The binder covers a patch of helices, strands and loops, mixing nonpolar and charged side chains, on an AMP-forming acyl-CoA synthetase from Gordonia terrae. It is a 112-residue nanobody, numbered sequentially rather than by an antibody scheme. All structures and outcomes here are computed, not measured.

Target: MKDMIISGGENIYPREIEDVLFGMDGIADAAVVGVPSDKWGVSPVAVVVASPDSVITGDDVLAHCRAHLARFKAPVDVLFVDVLPRNAVGKVLKRELRAPFWDGRARSVN

Starting binder: EVQLVESGGGLVQAGGSLRLSCVASGIDIEDDLLAWYRQPPGNERDWVATIADDKTIYADSVKGRFTVSRDNAKNTLYLQMNSLEPEDTATYYCWDDDDQIWGQGTLVTVSS

A model of the two together, with the target as the first chain:
């Protein structure tokens, strides 16, 4: 059984990837966005802001996530950005972050 | 309170059609990445379809038969299911990826 737990209509553990990312030295900010997957529908990609003077790589981030998350939960890729776009209340604008991954998909592909 | 509520499931004969609805409350789904998943009896949850803005993708097993769409005015995600087969029997769940919320599910049973 997959570790998604549905109890009374509540989602119990939606944030594990971001918590693991914030536990890693060298990361100043992070978010996880859904990108297209022909097999899985949606796959997680980590979008990371490196701390000043950090030398971490995407492979370092992936290895850290795989060491702390179940395999199917770990992000499939890492994107480094200078800053995460946020609205006035501080919420990360995930639509902006994921948009380049969804460009080129056909509208109403069936 | 934030929740997703599916409806429209039921018993249908093979070759038939159903339209599922997923109504969101407490959140606005207009900008969100949304998806349908299904869980056949005794099996794991499988991906069905995804919509992001105006872009849609489908699992191979449902391409040409299922259509995902949304109506932002009603804050509702839809799944139109045509040419249903017994293998489509499952509980269908909607998923909001931005807010990380599952719906409660609606059972679809396709009889031969």
């Amino acid at each position: 059984m997959k570790d998604m737990i549905i109890s009374g209509g509540e989602n119990i553990y939606p944030r594990e990837i971001e918590d693991v990312l914030f536990g890693m030295d060298g990361i100043a900010d992070a978010a996880v966005v859904g990108v297209p997957s022909d097999k899985w529908g949606v796959s997680p990609v980590a979008v990371v802001v490196a701390s000043p003077d950090s030398v971490i790589t995407g492979d370092d981030v992936l290895a850290h996530c795989r060491a702390h998350l179940a395999r199917f939960k770990a992000p499939v890729d890492v994107l480094f950005v200078d800053v995460l776009p946020r609205n006035a209340v501080g919420k990360v604008l995930k639509r902006e972050l994921r948009a380049p991954f969804w460009d080129g998909r056909a509208r109403s592909v069936n | 309170e934030v929740q997703l509520v599916e409806s429209g499931g039921g018993l249908v004969q093979a070759g038939g059609s159903l339209r599922l609805s997923c109504v969101a409350s407490g959140i606005d789904i207009e900008d969100d990445l949304l998806a349908w998943y299904r869980q056949p009896p005794g099996n794991e949850r499988d991906w069905v379809a995804t919509i992001a803005d105006d872009k849609t993708i489908y699992a191979d097993s449902v391409k040409g038969r299922f259509t995902v769409s949304r109506d932002n005015a009603k804050n509702t995600l839809y799944l139109q299911m045509n040419s249903l087969e017994p293998e489509d029997t499952a509980t269908y769940y909607c998923w909001d990826d931005d807010d990380q919320i599952w719906g409660q599910g609606t059972l679809v049973t396709v009889s031969s």

Each step mutates the binder and compares it with the baseline, the best design so far.

In CDR2, D53 rests against target R95. Is the D53->A variant the better binder?

Prediction: No, far worse. No reliable binding pose emerges, perhaps because alanine is too short to reach the arginine.

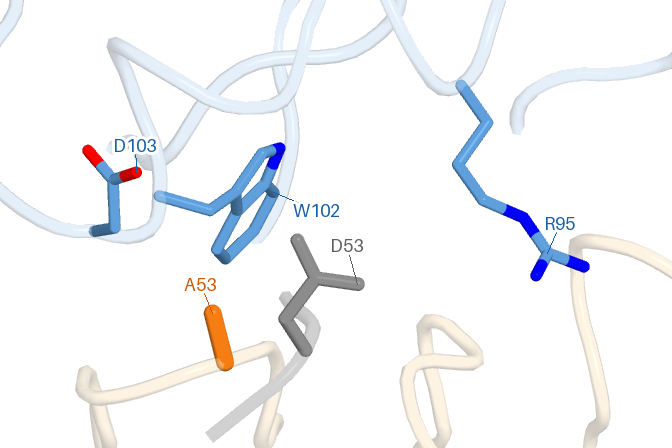
D53->A near target R95, W102 and D103, with the old side chain gray, the new one orange and the target's residues blue. These views use one predicted model apiece and draw its polar contacts as dashes; a bond that most other predictions lack is treated as absent in the text.

D98 in CDR3 forms a salt bridge with target R98. Does D98->W raise, lower or preserve binding?

Prediction: Lowers it sharply. The complex becomes uncertain, probably because tryptophan cannot replace the charge pairing.

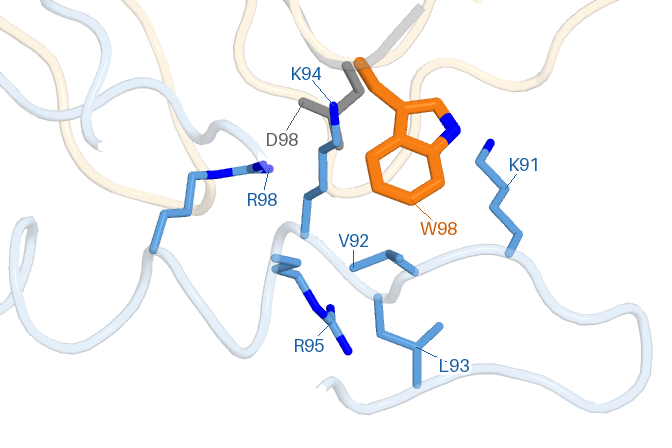
D98->W, laid onto the baseline pose, near target K94, R95 and R98.

I101 in CDR3 only grazes target N11. Does the I101->S variant retain less affinity than the baseline?

Prediction: No, about the same. Serine brushes target M1 in a shifted pose, and binder L33 trades several contacts for others. Position 101 seems peripheral, and isoleucine stays.

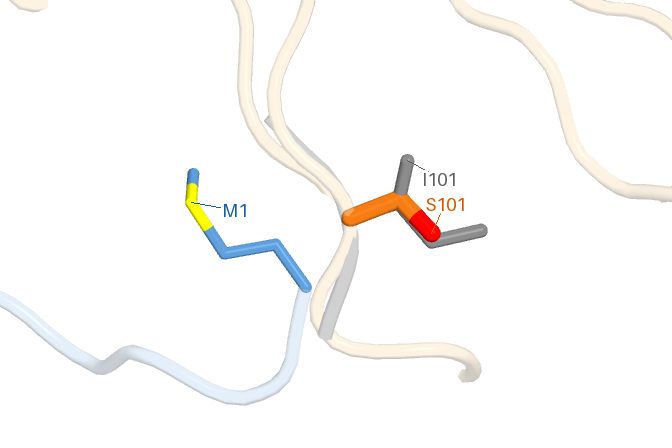
I101->S near target M1, with the old binder laid onto the new pose.

L33 in CDR1 nestles among target G34, V42, R98 and W102. Does L33->A make a better binder?

Prediction: No, a much worse one. The binder finds no convincing placement, and alanine likely leaves this largely nonpolar niche underfilled.

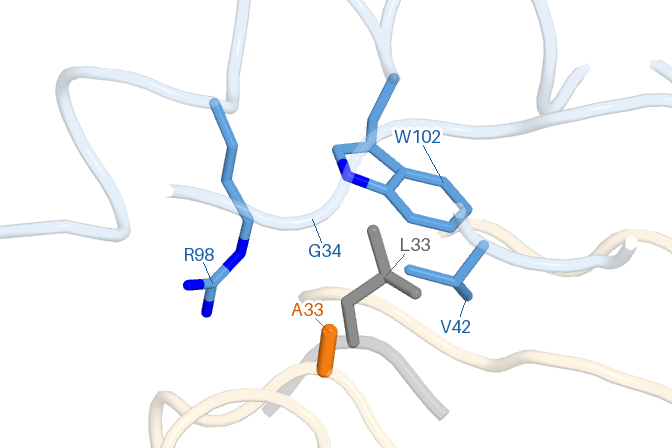
L33->A among target G34, V42, R98 and W102.

What does L33->R, replacing the same nestled leucine, do to binding?

Prediction: Lowers it greatly. Again no dependable pose appears. Arginine would put a long, positive side chain in the niche beside target R98, a plausible source of repulsion.

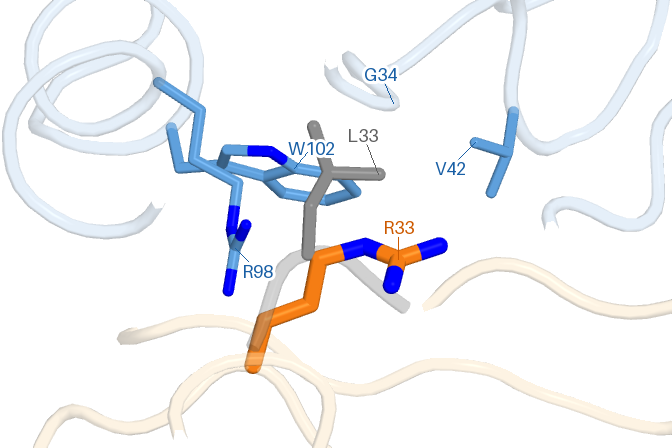
L33->R among target G34, V42, R98 and W102.

I57 in CDR2 lies against target G41 and W102. Does I57->L cost affinity?

Prediction: No, it retains about as much. The pose shifts, and leucine keeps only the tryptophan contact, suggesting that the exact nonpolar shape matters little. The baseline stands.

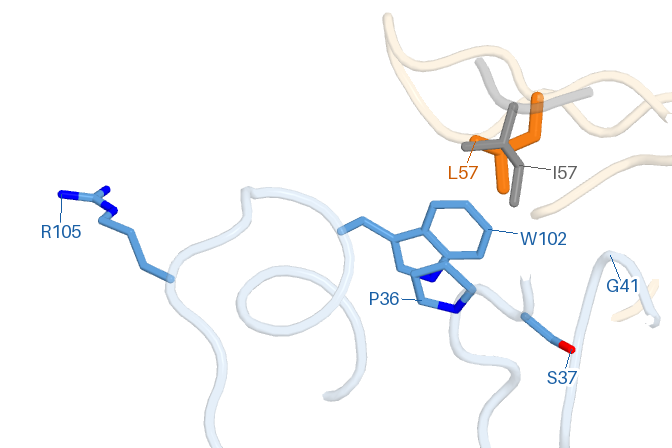
I57->L near target G41, W102 and R105.

A52 in CDR2 touches target W102. Is the A52->M variant the better binder?

Prediction: No, comparable. Methionine reaches target R98 as well, but the pose moves and binder D31 loses its backbone hydrogen bond to that arginine. Gains and losses may cancel, and alanine remains.

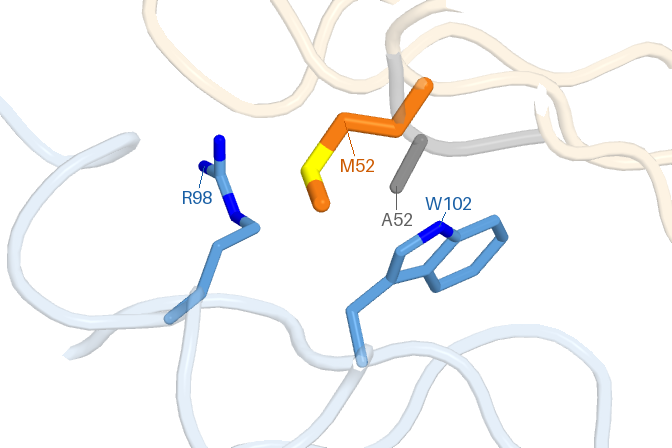
A52->M beside target R98 and W102.

Does I57->D, replacing the isoleucine against target G41 and W102, raise, lower or preserve binding?

Prediction: Raises it. In a shifted pose, aspartate forms a salt bridge with target R105. Charge pairing appears more useful here than nonpolar packing, and D57 joins the baseline.

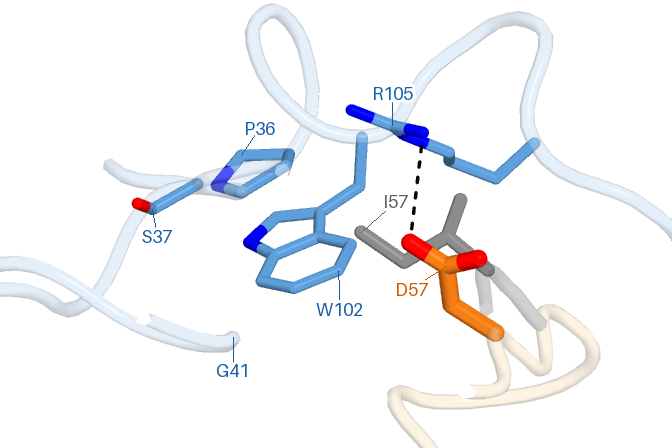
I57->D near target G41, W102 and R105.

D97 in CDR3 hydrogen-bonds to the backbone of target G34. Does the D97->E variant retain less affinity?

Prediction: Yes, it retains less. Glutamate keeps the bond and also presses against the glycine as the pose shifts. The contacts do not explain the loss, though a longer acid may sit poorly in these nonpolar surroundings.

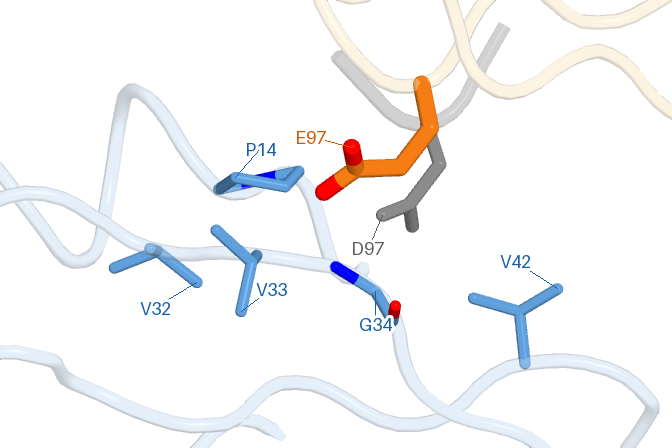
D97->E near target P14, V33, G34 and V42.

Binder D98 now touches target K94, with a backbone hydrogen bond, besides pairing with target R98. Does D98->T improve the binder?

Prediction: No, it is far worse. No trustworthy pose remains. Small threonine fares like bulky tryptophan, which points to the lost negative charge more than to size.

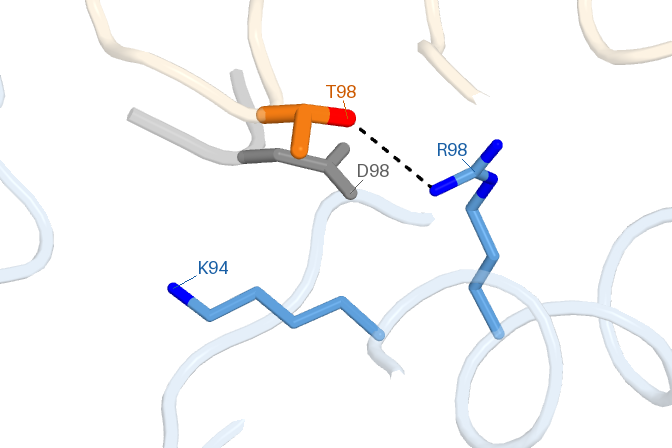
D98->T beside target K94 and R98.

D54 in CDR2 makes only glancing contact with target S108. Which way does D54->K move binding?

Prediction: Lowers it. The pose shifts, and lysine finds no lasting partner. Reversing the charge near target R107 may be unfavorable even without direct contact.

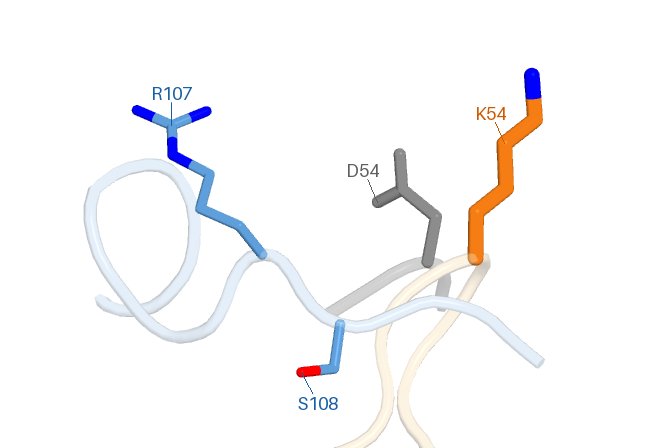
D54->K near target R107 and S108.

T50 in CDR2 sits against target V42 and W102. Does T50->M leave less affinity than the baseline has?

Prediction: Yes, far less. The binder's placement becomes unreliable, possibly because methionine overfills a space that suits compact threonine.

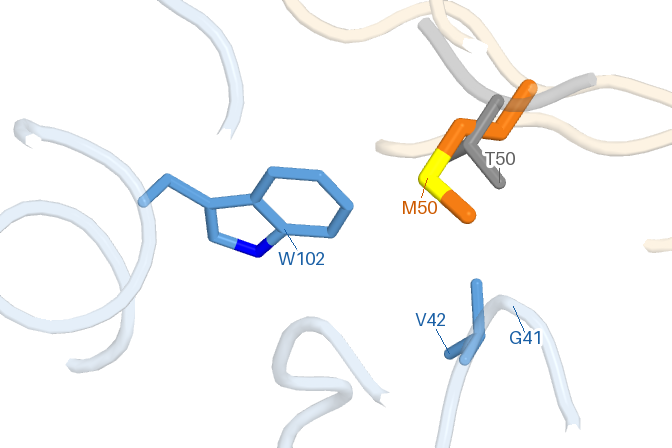
T50->M beside target G41, V42 and W102.

Is the binder better with D97->F, which replaces the aspartate bonded to the backbone of target G34?

Prediction: Yes, better. The ring settles against target P14, V33, G34 and V42, and covering this nonpolar patch likely outweighs the lost hydrogen bond. As the pose shifts, binder D53 gains a salt bridge to target R98 and binder E30 a backbone hydrogen bond to target R95, while binder D98 leaves target K94. F97 is carried forward.

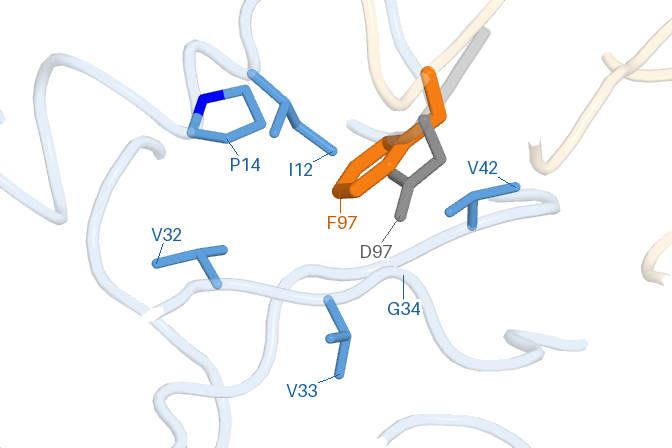
D97->F among target I12, P14, V33, G34 and V42.

Binder L33 still lies among target G34, V42, R98 and W102. Does L33->D raise, lower or preserve binding?

Prediction: Lowers it steeply. No credible pose forms, despite the nearby arginine. With alanine and arginine also faring badly, the niche seems to need leucine's nonpolar bulk.

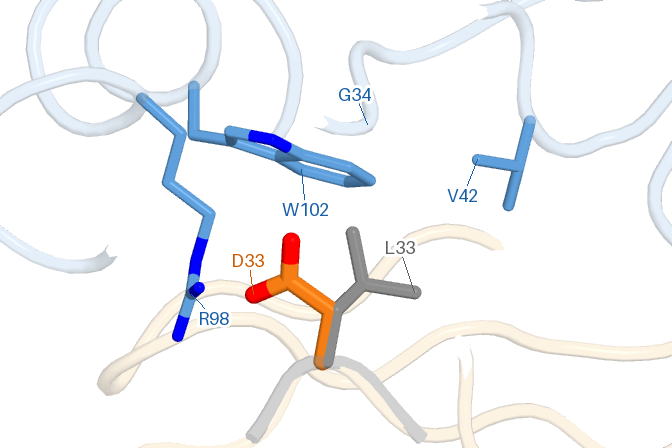
L33->D, laid onto the baseline pose, among target G34, V42, R98 and W102.

D31 in CDR1 has a salt bridge to target R95 and a backbone hydrogen bond to target R98. Does D31->N give up affinity?

Prediction: No, it retains about the same. Asparagine hydrogen-bonds to target R95 and keeps the backbone bond, so a neutral polar group appears sufficient. The baseline keeps aspartate.

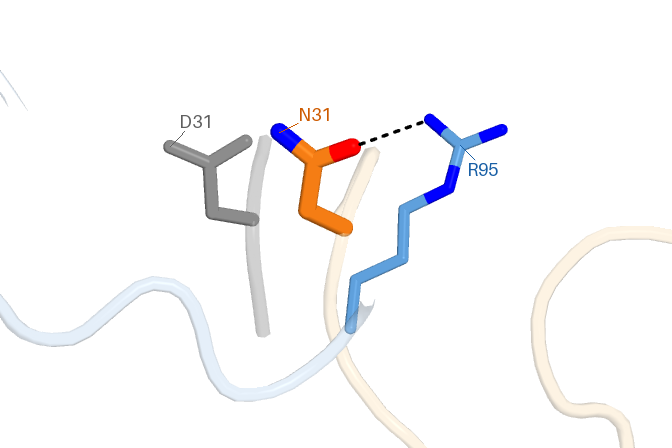
D31->N beside target R95.

Q100 in CDR3 now leans on target Y13 and P14. Is the Q100->A variant the better binder?

Prediction: Yes, better. Alanine keeps only the tyrosine contact, so the contacts offer no clear reason, though a smaller side chain may ease crowding. A100 enters the baseline.

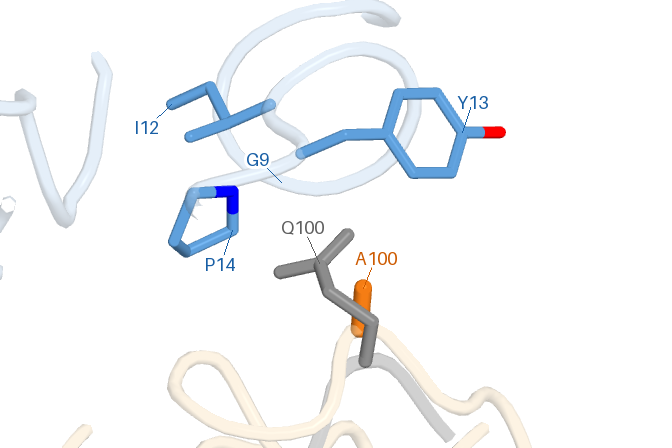
Q100->A near target I12, Y13 and P14.

Binder D53 now rests on target R95 and forms salt bridges with it and target R98. What does D53->Y do to binding?

Prediction: Preserves it. Tyrosine gives up both salt bridges but lies against target R95 and hydrogen-bonds to it. Given alanine's result on the starting design, reaching this arginine may matter more than charge. Aspartate stays.

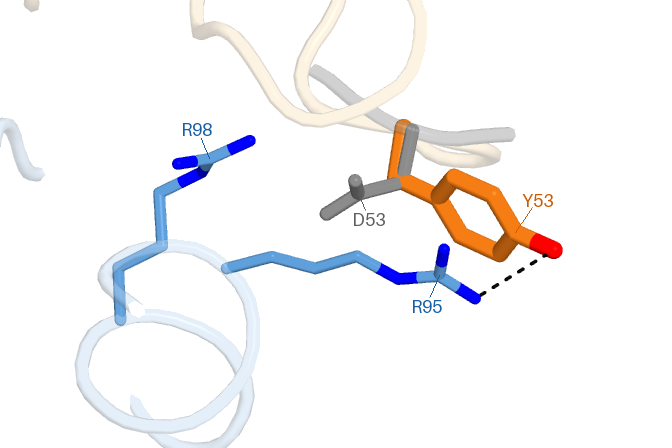
D53->Y beside target R95 and R98.

The best design combines I57->D, D97->F and Q100->A. It is predicted to bind far better than the start, with a confidently modelled interface.

Final binder: EVQLVESGGGLVQAGGSLRLSCVASGIDIEDDLLAWYRQPPGNERDWVATIADDKTDYADSVKGRFTVSRDNAKNTLYLQMNSLEPEDTATYYCWDFDDAIWGQGTLVTVSS

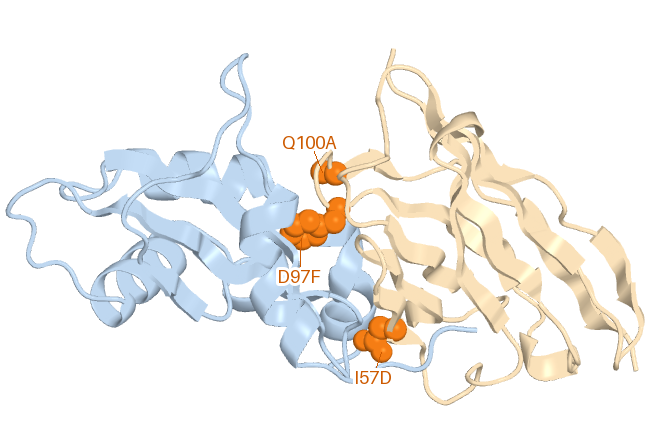
The final complex, with the target pale blue, the binder pale orange and the side chains that differ from the start as orange spheres.

What does this target want from a binder?

The predictions favor a closely fitted nonpolar center. That means leucine at binder position 33 and compact threonine at 50, both against target V42 and W102, and phenylalanine at 97, which in the final model covers target I12, P14, V33, G34, V42 and P44. Beside it, they favor small alanine at 100 against target Y13.

Around that center, they favor partners for the target's arginines. Binder position 98 appears to need its acid for target R98, while 31 and 53 accept neutral side chains that hydrogen-bond to target R95. Aspartate is favored at 57, though its salt bridge to target R105 is not seen in the final model, where it lies near the like-charged target D38. Binder positions 52 and 101 tolerate the changes tried.

The predictions argue against shrinking or charging binder L33, lengthening T50 to methionine, cutting D53 back to alanine, placing lysine at 54 or glutamate at 97, and removing the acid at 98.